Student: The target is a quercetin dioxygenase-like cupin family protein from Streptosporangiaceae: MGDEGEPISFLGRRLPAAFELHVVVVAPGGVHAYDGAEWRDAIVLVEHGVIELVYSAGGGRVCETGDVMWLDGLPVRAMRNTRDEPVVLVAVSRRDADRA

The starting binder is a nanobody, numbered sequentially like the target: QVQLVESGGGLVQPGGSLRLSCAASGFNIDYSIMNWVRQPPGKGLEWVSGILPPLDYTTYADSVEGRFTIIRDNDKKMVYLQMTSLKTEDTAVYYCAKDKDSGSLDGDPDSGYDSEGQGTQVTVSS

This is the structural model for those sequences.
Amino acid sequence: MGDEGEPISFLGRRLPAAFELHVVVVAPGGVHAYDGAEWRDAIVLVEHGVIELVYSAGGGRVCETGDVMWLDGLPVRAMRNTRDEPVVLVAVSRRDADRA
Amino acid sequence: QVQLVESGGGLVQPGGSLRLSCAASGFNIDYSIMNWVRQPPGKGLEWVSGILPPLDYTTYADSVEGRFTIIRDNDKKMVYLQMTSLKTEDTAVYYCAKDKDSGSLDGDPDSGYDSEGQGTQVTVSS
């Protein structure tokens, strides 16, 4: 049972050493190219704003603040911010010490 | 063209304070991830602190947390690093850096930055 009045956020939290953060900021009207490697093995949270996932075959899906996503392996070509505020996406993944 | 100009460095005794300034131009700082990084003598770059738009979430390396504060002033297009309780191991050239639109907030300077300034020297010595 979570606190319904407070959205989930990874920012400002101390992560256990086994995990790392990756942050993407998409400016108003901006587009962030999709790269599957960027999102590999990561849980992604929309920390702020509204982002559109643009599918390779056409169409898209709107994701908003508080949404949790798994973006690895999706047929997405771009992530687009059509709004007038920045979008902040935060991805949390397990740190791979053998690849440090 | 993106420009970052650091200032405010100097010589200070252990326990002292300094405020570094970074004047930013050529991009919209309101939507950028901004960082301070430093290079101690004879060593590689070390991430110090970052600040994230739009709500200005701040992050710090363990070695400086509680002593340093990163501040962004969007109206003046400035980023500051307020340093207190300085130690000799804080001696370094300090750089203000504009991150890519993506990056790690917990200190991976090897991922590179879009831009960084020429740096300002901080020397903490008795």
């Amino acid at each position: 049972m979570g606190d319904e009045g407070e959205p989930i956020s990874f920012l400002g939290r101390r992560l256990p050493a086994a995990f790392e953060l990756h942050v993407v900021v998409v400016a108003p009207g901006g587009v962030h190219a999709y790269d599957g490697a960027e999102w590999r093995d990561a849980i992604v949270l929309v920390e702020h704003g509204v982002i559109e996932l643009v599918y390779s075959a056409g169409g898209g899906r709107v994701c908003e603040t508080g949404d949790v996503m798994w973006l690895d392996g999706l047929p997405v070509r771009a992530m687009r911010n059509t709004r007038d505020e920045p979008v902040v996406l935060v991805a949390v993944s397990r740190r791979d010490a053998d690849r440090a | 063209q993106v420009q970052l100009v650091e200032s405010g460095g100097g010589l200070v005794q252990p326990g002292g304070s300094l405020r570094l300034s970074c004047a930013a131009s050529g991009f919209n700082i309101d939507y950028s991830i901004m960082n301070w990084v430093r290079q101690p003598p004879g060593k590689g770059l070390e991430w110090v602190s970052g600040i994230l738009p739009p709500l200005d979430y701040t992050t710090y390396a363990d070695s400086v947390e509680g002593r340093f504060t990163i501040i962004r002033d969007n109206d003046k297009k400035m980023v500051y690093l307020q340093m207190t309780s300085l130690k000799t191991e804080d001696t370094a050239v300090y750089y203000c850096a504009k991150d890519k639109d993506s990056g790690s907030l917990d200190g991976d300077p090897d991922s590179g930055y879009d831009s960084e300034g020429q740096g300002t020297q901080v020397t903490v010595s008795s």

Tutor: All structures and binding effects here are computed estimates that experiments would have to confirm.

Student: How does Y57->I in the binder affect affinity?

Tutor: Predicted affinity decreases. Y57 lies against the target's L11, and with isoleucine the binder cannot be placed reliably. The shorter, branched side chain may cover that leucine less well than a ring. Y57 stays.

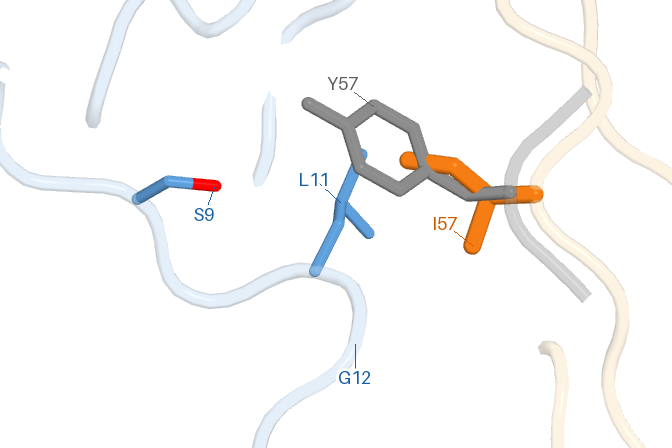
Y57->I near target S9, L11 and G12, with the old side chain gray, the new one orange and target residues blue. Each close-up shows one of several predicted models, with close polar atoms joined by dashes; some don't hold up in repeat predictions, and the text doesn't count them.

Student: If we make D106->Y, do we lose affinity?

Tutor: No, we are predicted to gain it. D106 forms a salt bridge with target R95, whereas tyrosine only grazes target R13. However, binder S102 gains a hydrogen bond to target E38, the binder's G103 backbone gains one to target H22, and binder L105 meets target L11. Better seating of the loop may outweigh the lost charge pair. This mutant becomes the running best.

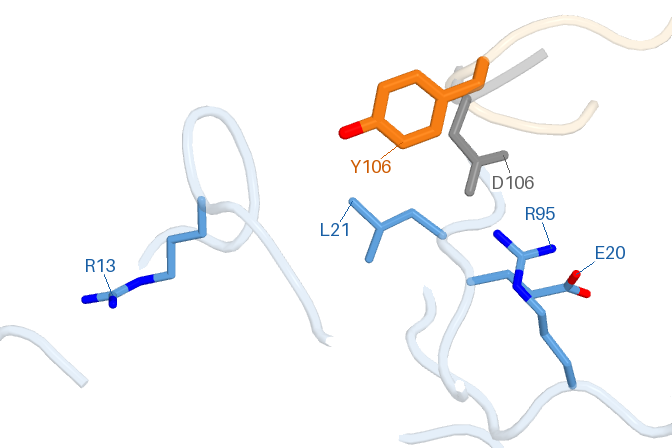
D106->Y with target R13, E20, L21 and R95.

Student: Would a mutant with D101->G and S104->R be preferred over the running best?

Tutor: No, the running best is predicted to bind better. D101's backbone hydrogen bond to target V25 disappears, leaving glycine brushing target V24, while arginine, like serine, only skims target L21 and H22. Binder S102 loses target V24 and E38, and binder L105 loses target L11. Glycine may loosen the loop, but the two effects cannot be separated.

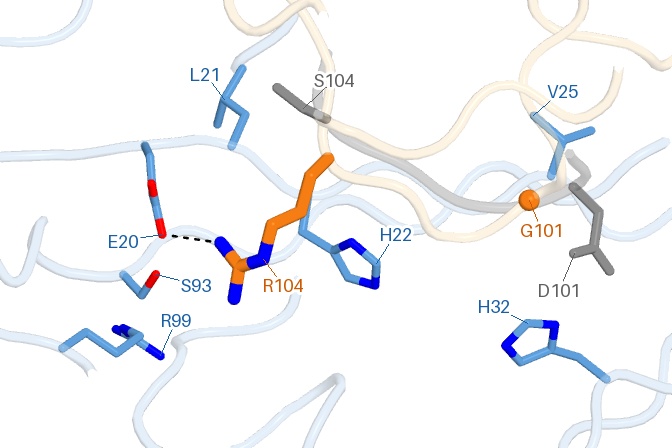
D101->G and S104->R with target residues including L21, H22, V25 and H32.

Student: Evaluate L52->E together with Y106->W.

Tutor: Computed affinity drops sharply. L52 rests on target L11 and V23, and Y106 grazes target R13, but the mutant has no dependable binding geometry. A charge against those hydrophobic residues is a plausible cause, though tryptophan may contribute.

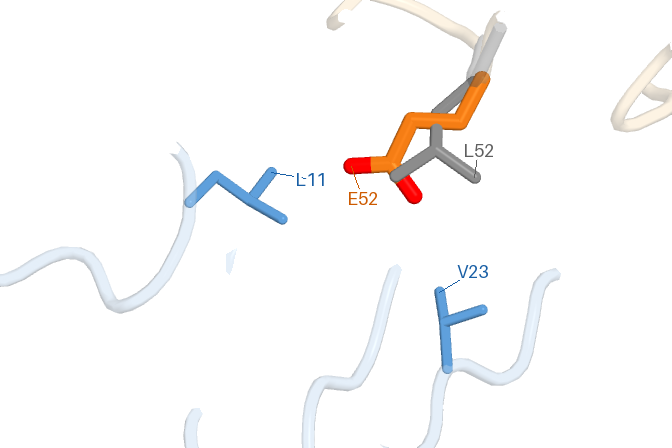
L52->E laid onto the earlier design's pose, with target L11 and V23.

Student: Does L52->S alone cost affinity?

Tutor: Yes, predicted affinity falls steeply, and no convincing complex emerges. Serine is probably too small and polar to replace leucine against target L11 and V23.

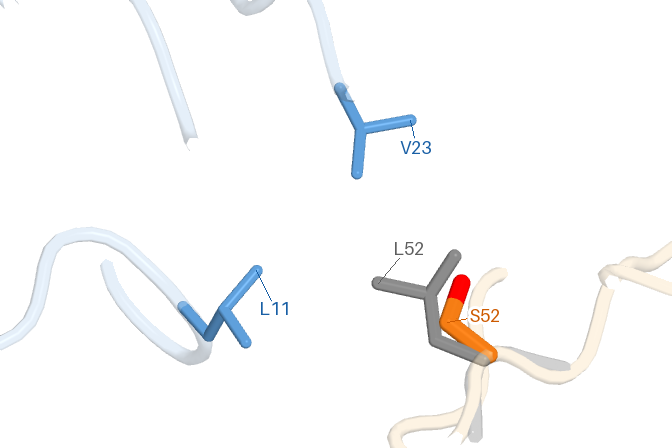
L52->S overlaid on the earlier pose, beside target L11 and V23.

Student: Would P53->I with Y113->F be preferred?

Tutor: Yes, it is expected to bind better, and both substitutions carry forward. P53's contact with target V25 goes, and neither isoleucine nor either residue at 113 steadily touches the target. Instead, binder I33, P54 and L55 gain contacts with target V23, V25 and H48, respectively, while binder L52, P54 and S102 lose target L11, H48 and E38. Removing a rigid proline may let its neighbours resettle, but neither substitution can be credited alone.

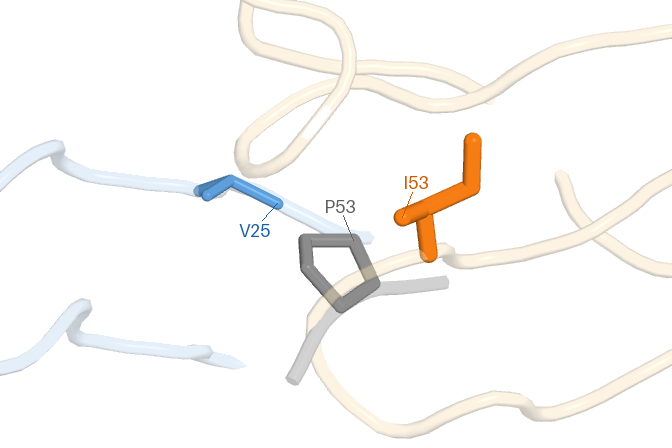
P53->I beside target V25.

Student: What is the effect of G103->H?

Tutor: Modelled affinity decreases. Both residues hydrogen-bond through their backbone to that of target V23, so the contacts don't explain it. Perhaps the loop shape suits glycine, which stays.

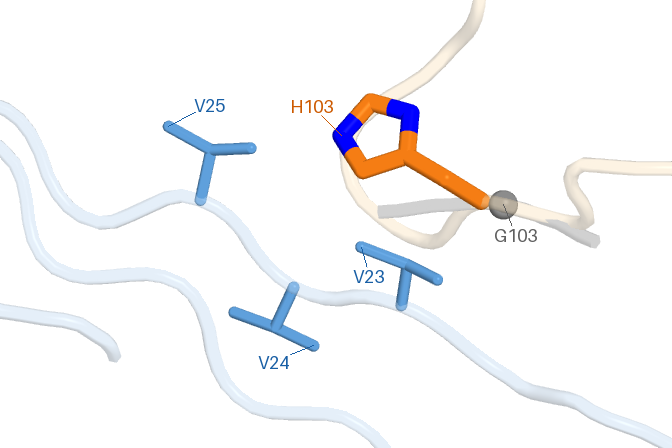
G103->H with target V23, V24 and V25.

Student: If we make L105->Y, do we lose affinity?

Tutor: Yes, it is predicted to fall. Leucine sits against target V23, while tyrosine finds no lasting partner. Binder L52 regains target L11, but binder D101 loses its backbone bond to target V25. The larger ring may displace the loop from that strand.

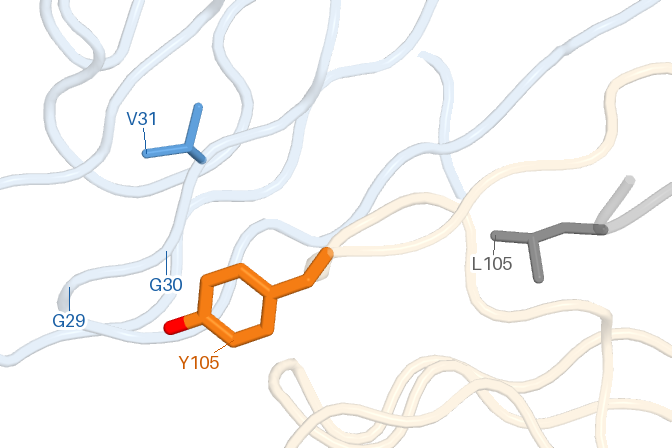
L105->Y with the old binder laid onto the new pose, near target G29, G30 and V31.

Student: Would L55->N with Y106->W beat the running best?

Tutor: No, the running best is computed to bind far better. Its L55 contacts target H48 and V88, and its Y106 lightly touches target R14 and L21; the mutant's placement is uncertain. A polar amide may suit leucine's patch poorly, although tryptophan could again share the blame.

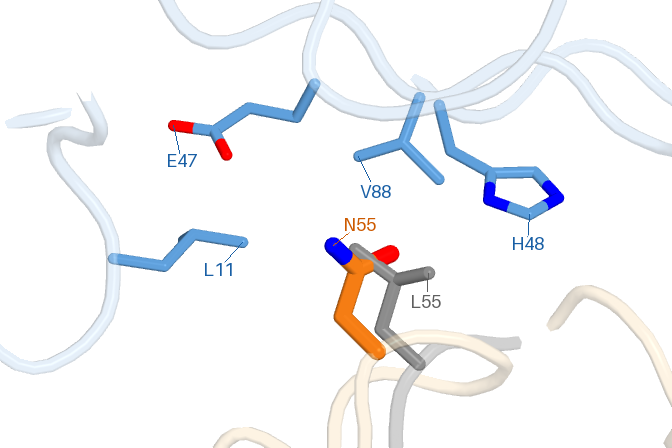
L55->N with target L11, E47, H48 and V88.

Student: Evaluate L52->W combined with S104->F.

Tutor: Predicted affinity decreases greatly. Beforehand, L52 meets target V23 and S104 skims target L21; afterwards, no trustworthy arrangement is found. Either bulky ring might crowd the interface.

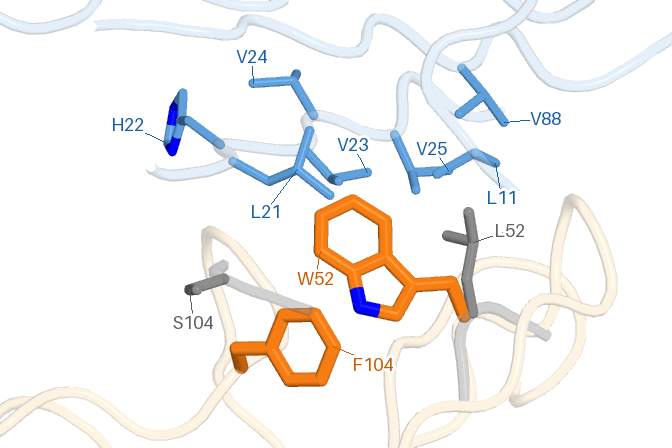
L52->W and S104->F laid onto the earlier pose, with target residues including L11, L21, V23 and V25.

Student: Do we lose affinity with Y31->H?

Tutor: Yes, a large loss is predicted. Y31 lies across the target's loop residues A27, P28 and P86, and the histidine mutant has no well-defined position. Prolines pair well with aromatic faces, and the smaller, more polar ring probably covers them poorly.

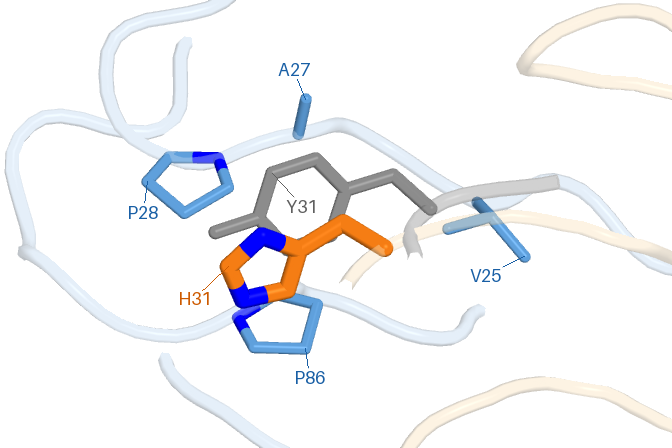
Y31->H with target V25, A27, P28 and P86.

Student: Would L52->T be preferred?

Tutor: No, the running best is expected to bind much better. Leucine's contact with target V23 gives way to an uncertain complex. Threonine has a methyl group, but apparently lacks the necessary nonpolar reach.

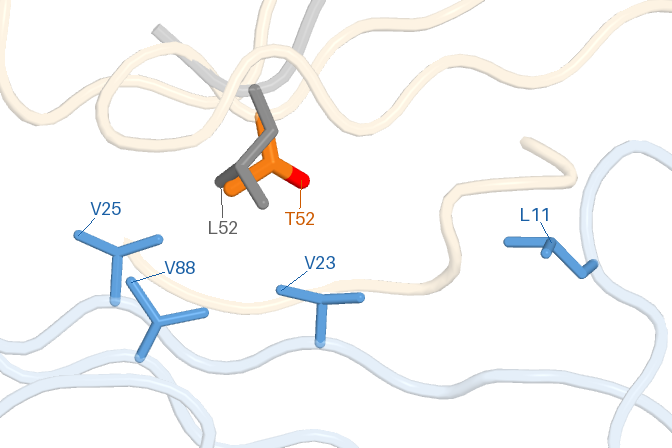
L52->T with target L11, V23, V25 and V88.

Student: What does L52->N do to affinity?

Tutor: Computed affinity drops greatly, with no reliable fit. Asparagine approaches leucine in shape, which suggests that the contact with target V23 depends on hydrophobicity as well as size.

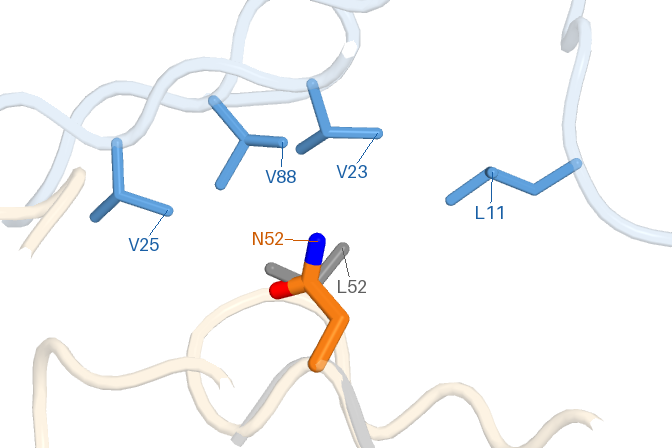
L52->N overlaid on the earlier pose, with target L11, V23, V25 and V88.

Student: If we make Y31->D and Y106->R, do we lose affinity?

Tutor: Yes, modelled affinity falls. Aspartate keeps target A27 but loses P28 and P86. Where Y106 brushes target R14 and L21, arginine brings a like charge close to R14. Lost packing and repulsion may both contribute.

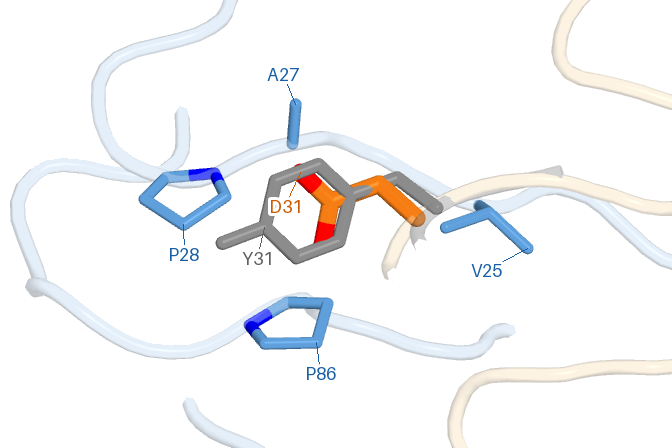
Y31->D with target V25, A27, P28 and P86.

Student: Would D108->P be preferred over the running best?

Tutor: Yes, it is predicted to bind better and becomes the running best. Neither residue holds a contact with the target, though binder P54 gains one with target V88. Proline might stiffen its own loop, but the contacts offer no direct explanation.

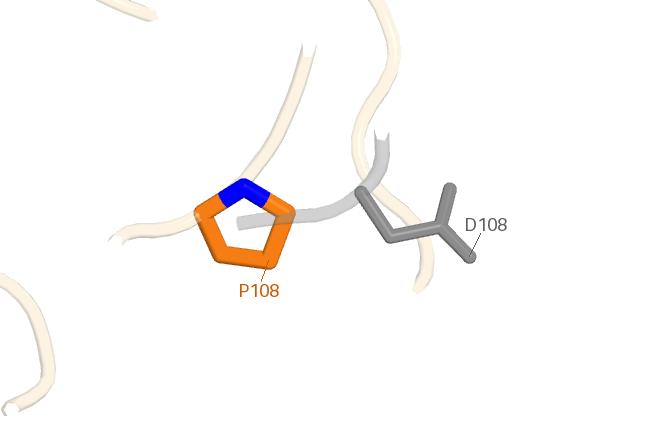
D108->P with the old binder laid onto the new pose and no target residue close enough to draw.

Student: Evaluate the effect of D30->E.

Tutor: There is no discernible effect on predicted affinity. Neither acid steadily engages the target, and although binder Y106 loses its packing against target L21, the mutant fares about the same. D30 stays.

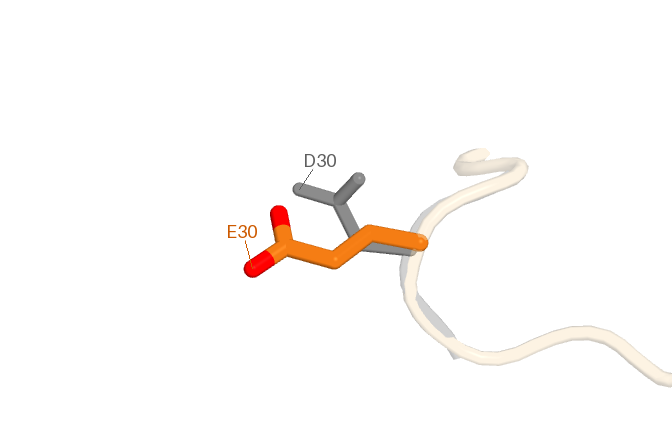
D30->E, with no target residue near enough to show.

Student: Which design is best overall?

Tutor: The one carrying P53->I, D106->Y, D108->P and Y113->F, which has a confidently modelled interface and is predicted to bind far better than the start: QVQLVESGGGLVQPGGSLRLSCAASGFNIDYSIMNWVRQPPGKGLEWVSGILIPLDYTTYADSVEGRFTIIRDNDKKMVYLQMTSLKTEDTAVYYCAKDKDSGSLYGPPDSGFDSEGQGTQVTVSS

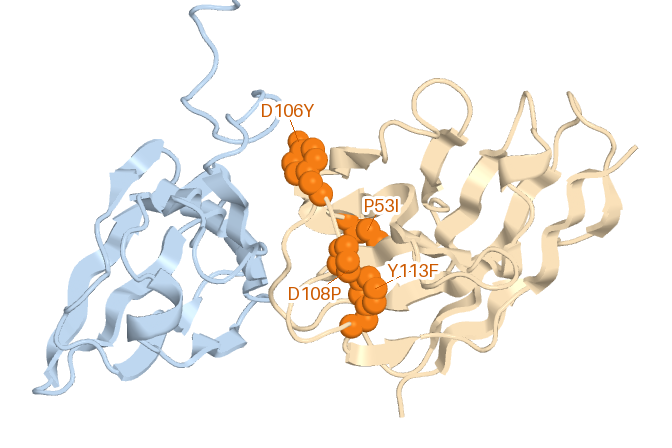
The whole final complex, with the target pale blue, the binder pale orange and side chains that differ from the start as orange spheres.

Student: What does this target want from a binder?

Tutor: The predictions favor backbone pairing with an exposed strand, surrounded by hydrophobic packing. Binder D101 and G103 bond to the backbone of target V25 and V23, and D101 also hydrogen-bonds to target H32. Binder I33, L52 and L105 gather on target V23, while binder S102 covers target V24. Binder P54 and L55 extend the patch to target V88, also meeting P86 and H48, respectively.

Around this core, the predictions favor tyrosines: binder Y31 on target A27, P28 and P86, binder Y57 on target L11 and G12 with a hydrogen bond to the latter's backbone, and binder Y106 on target L21. Binder P108 and the I53 and F113 pair appear to help indirectly.

They also favor keeping leucine at binder positions 52 and 105 and glycine at 103. The things to avoid are polar residues at 52, smaller replacements for the rings at 31 and 57 and, less certainly, glycine at 101, a polar residue at 55, or tryptophan or a positive charge at 106.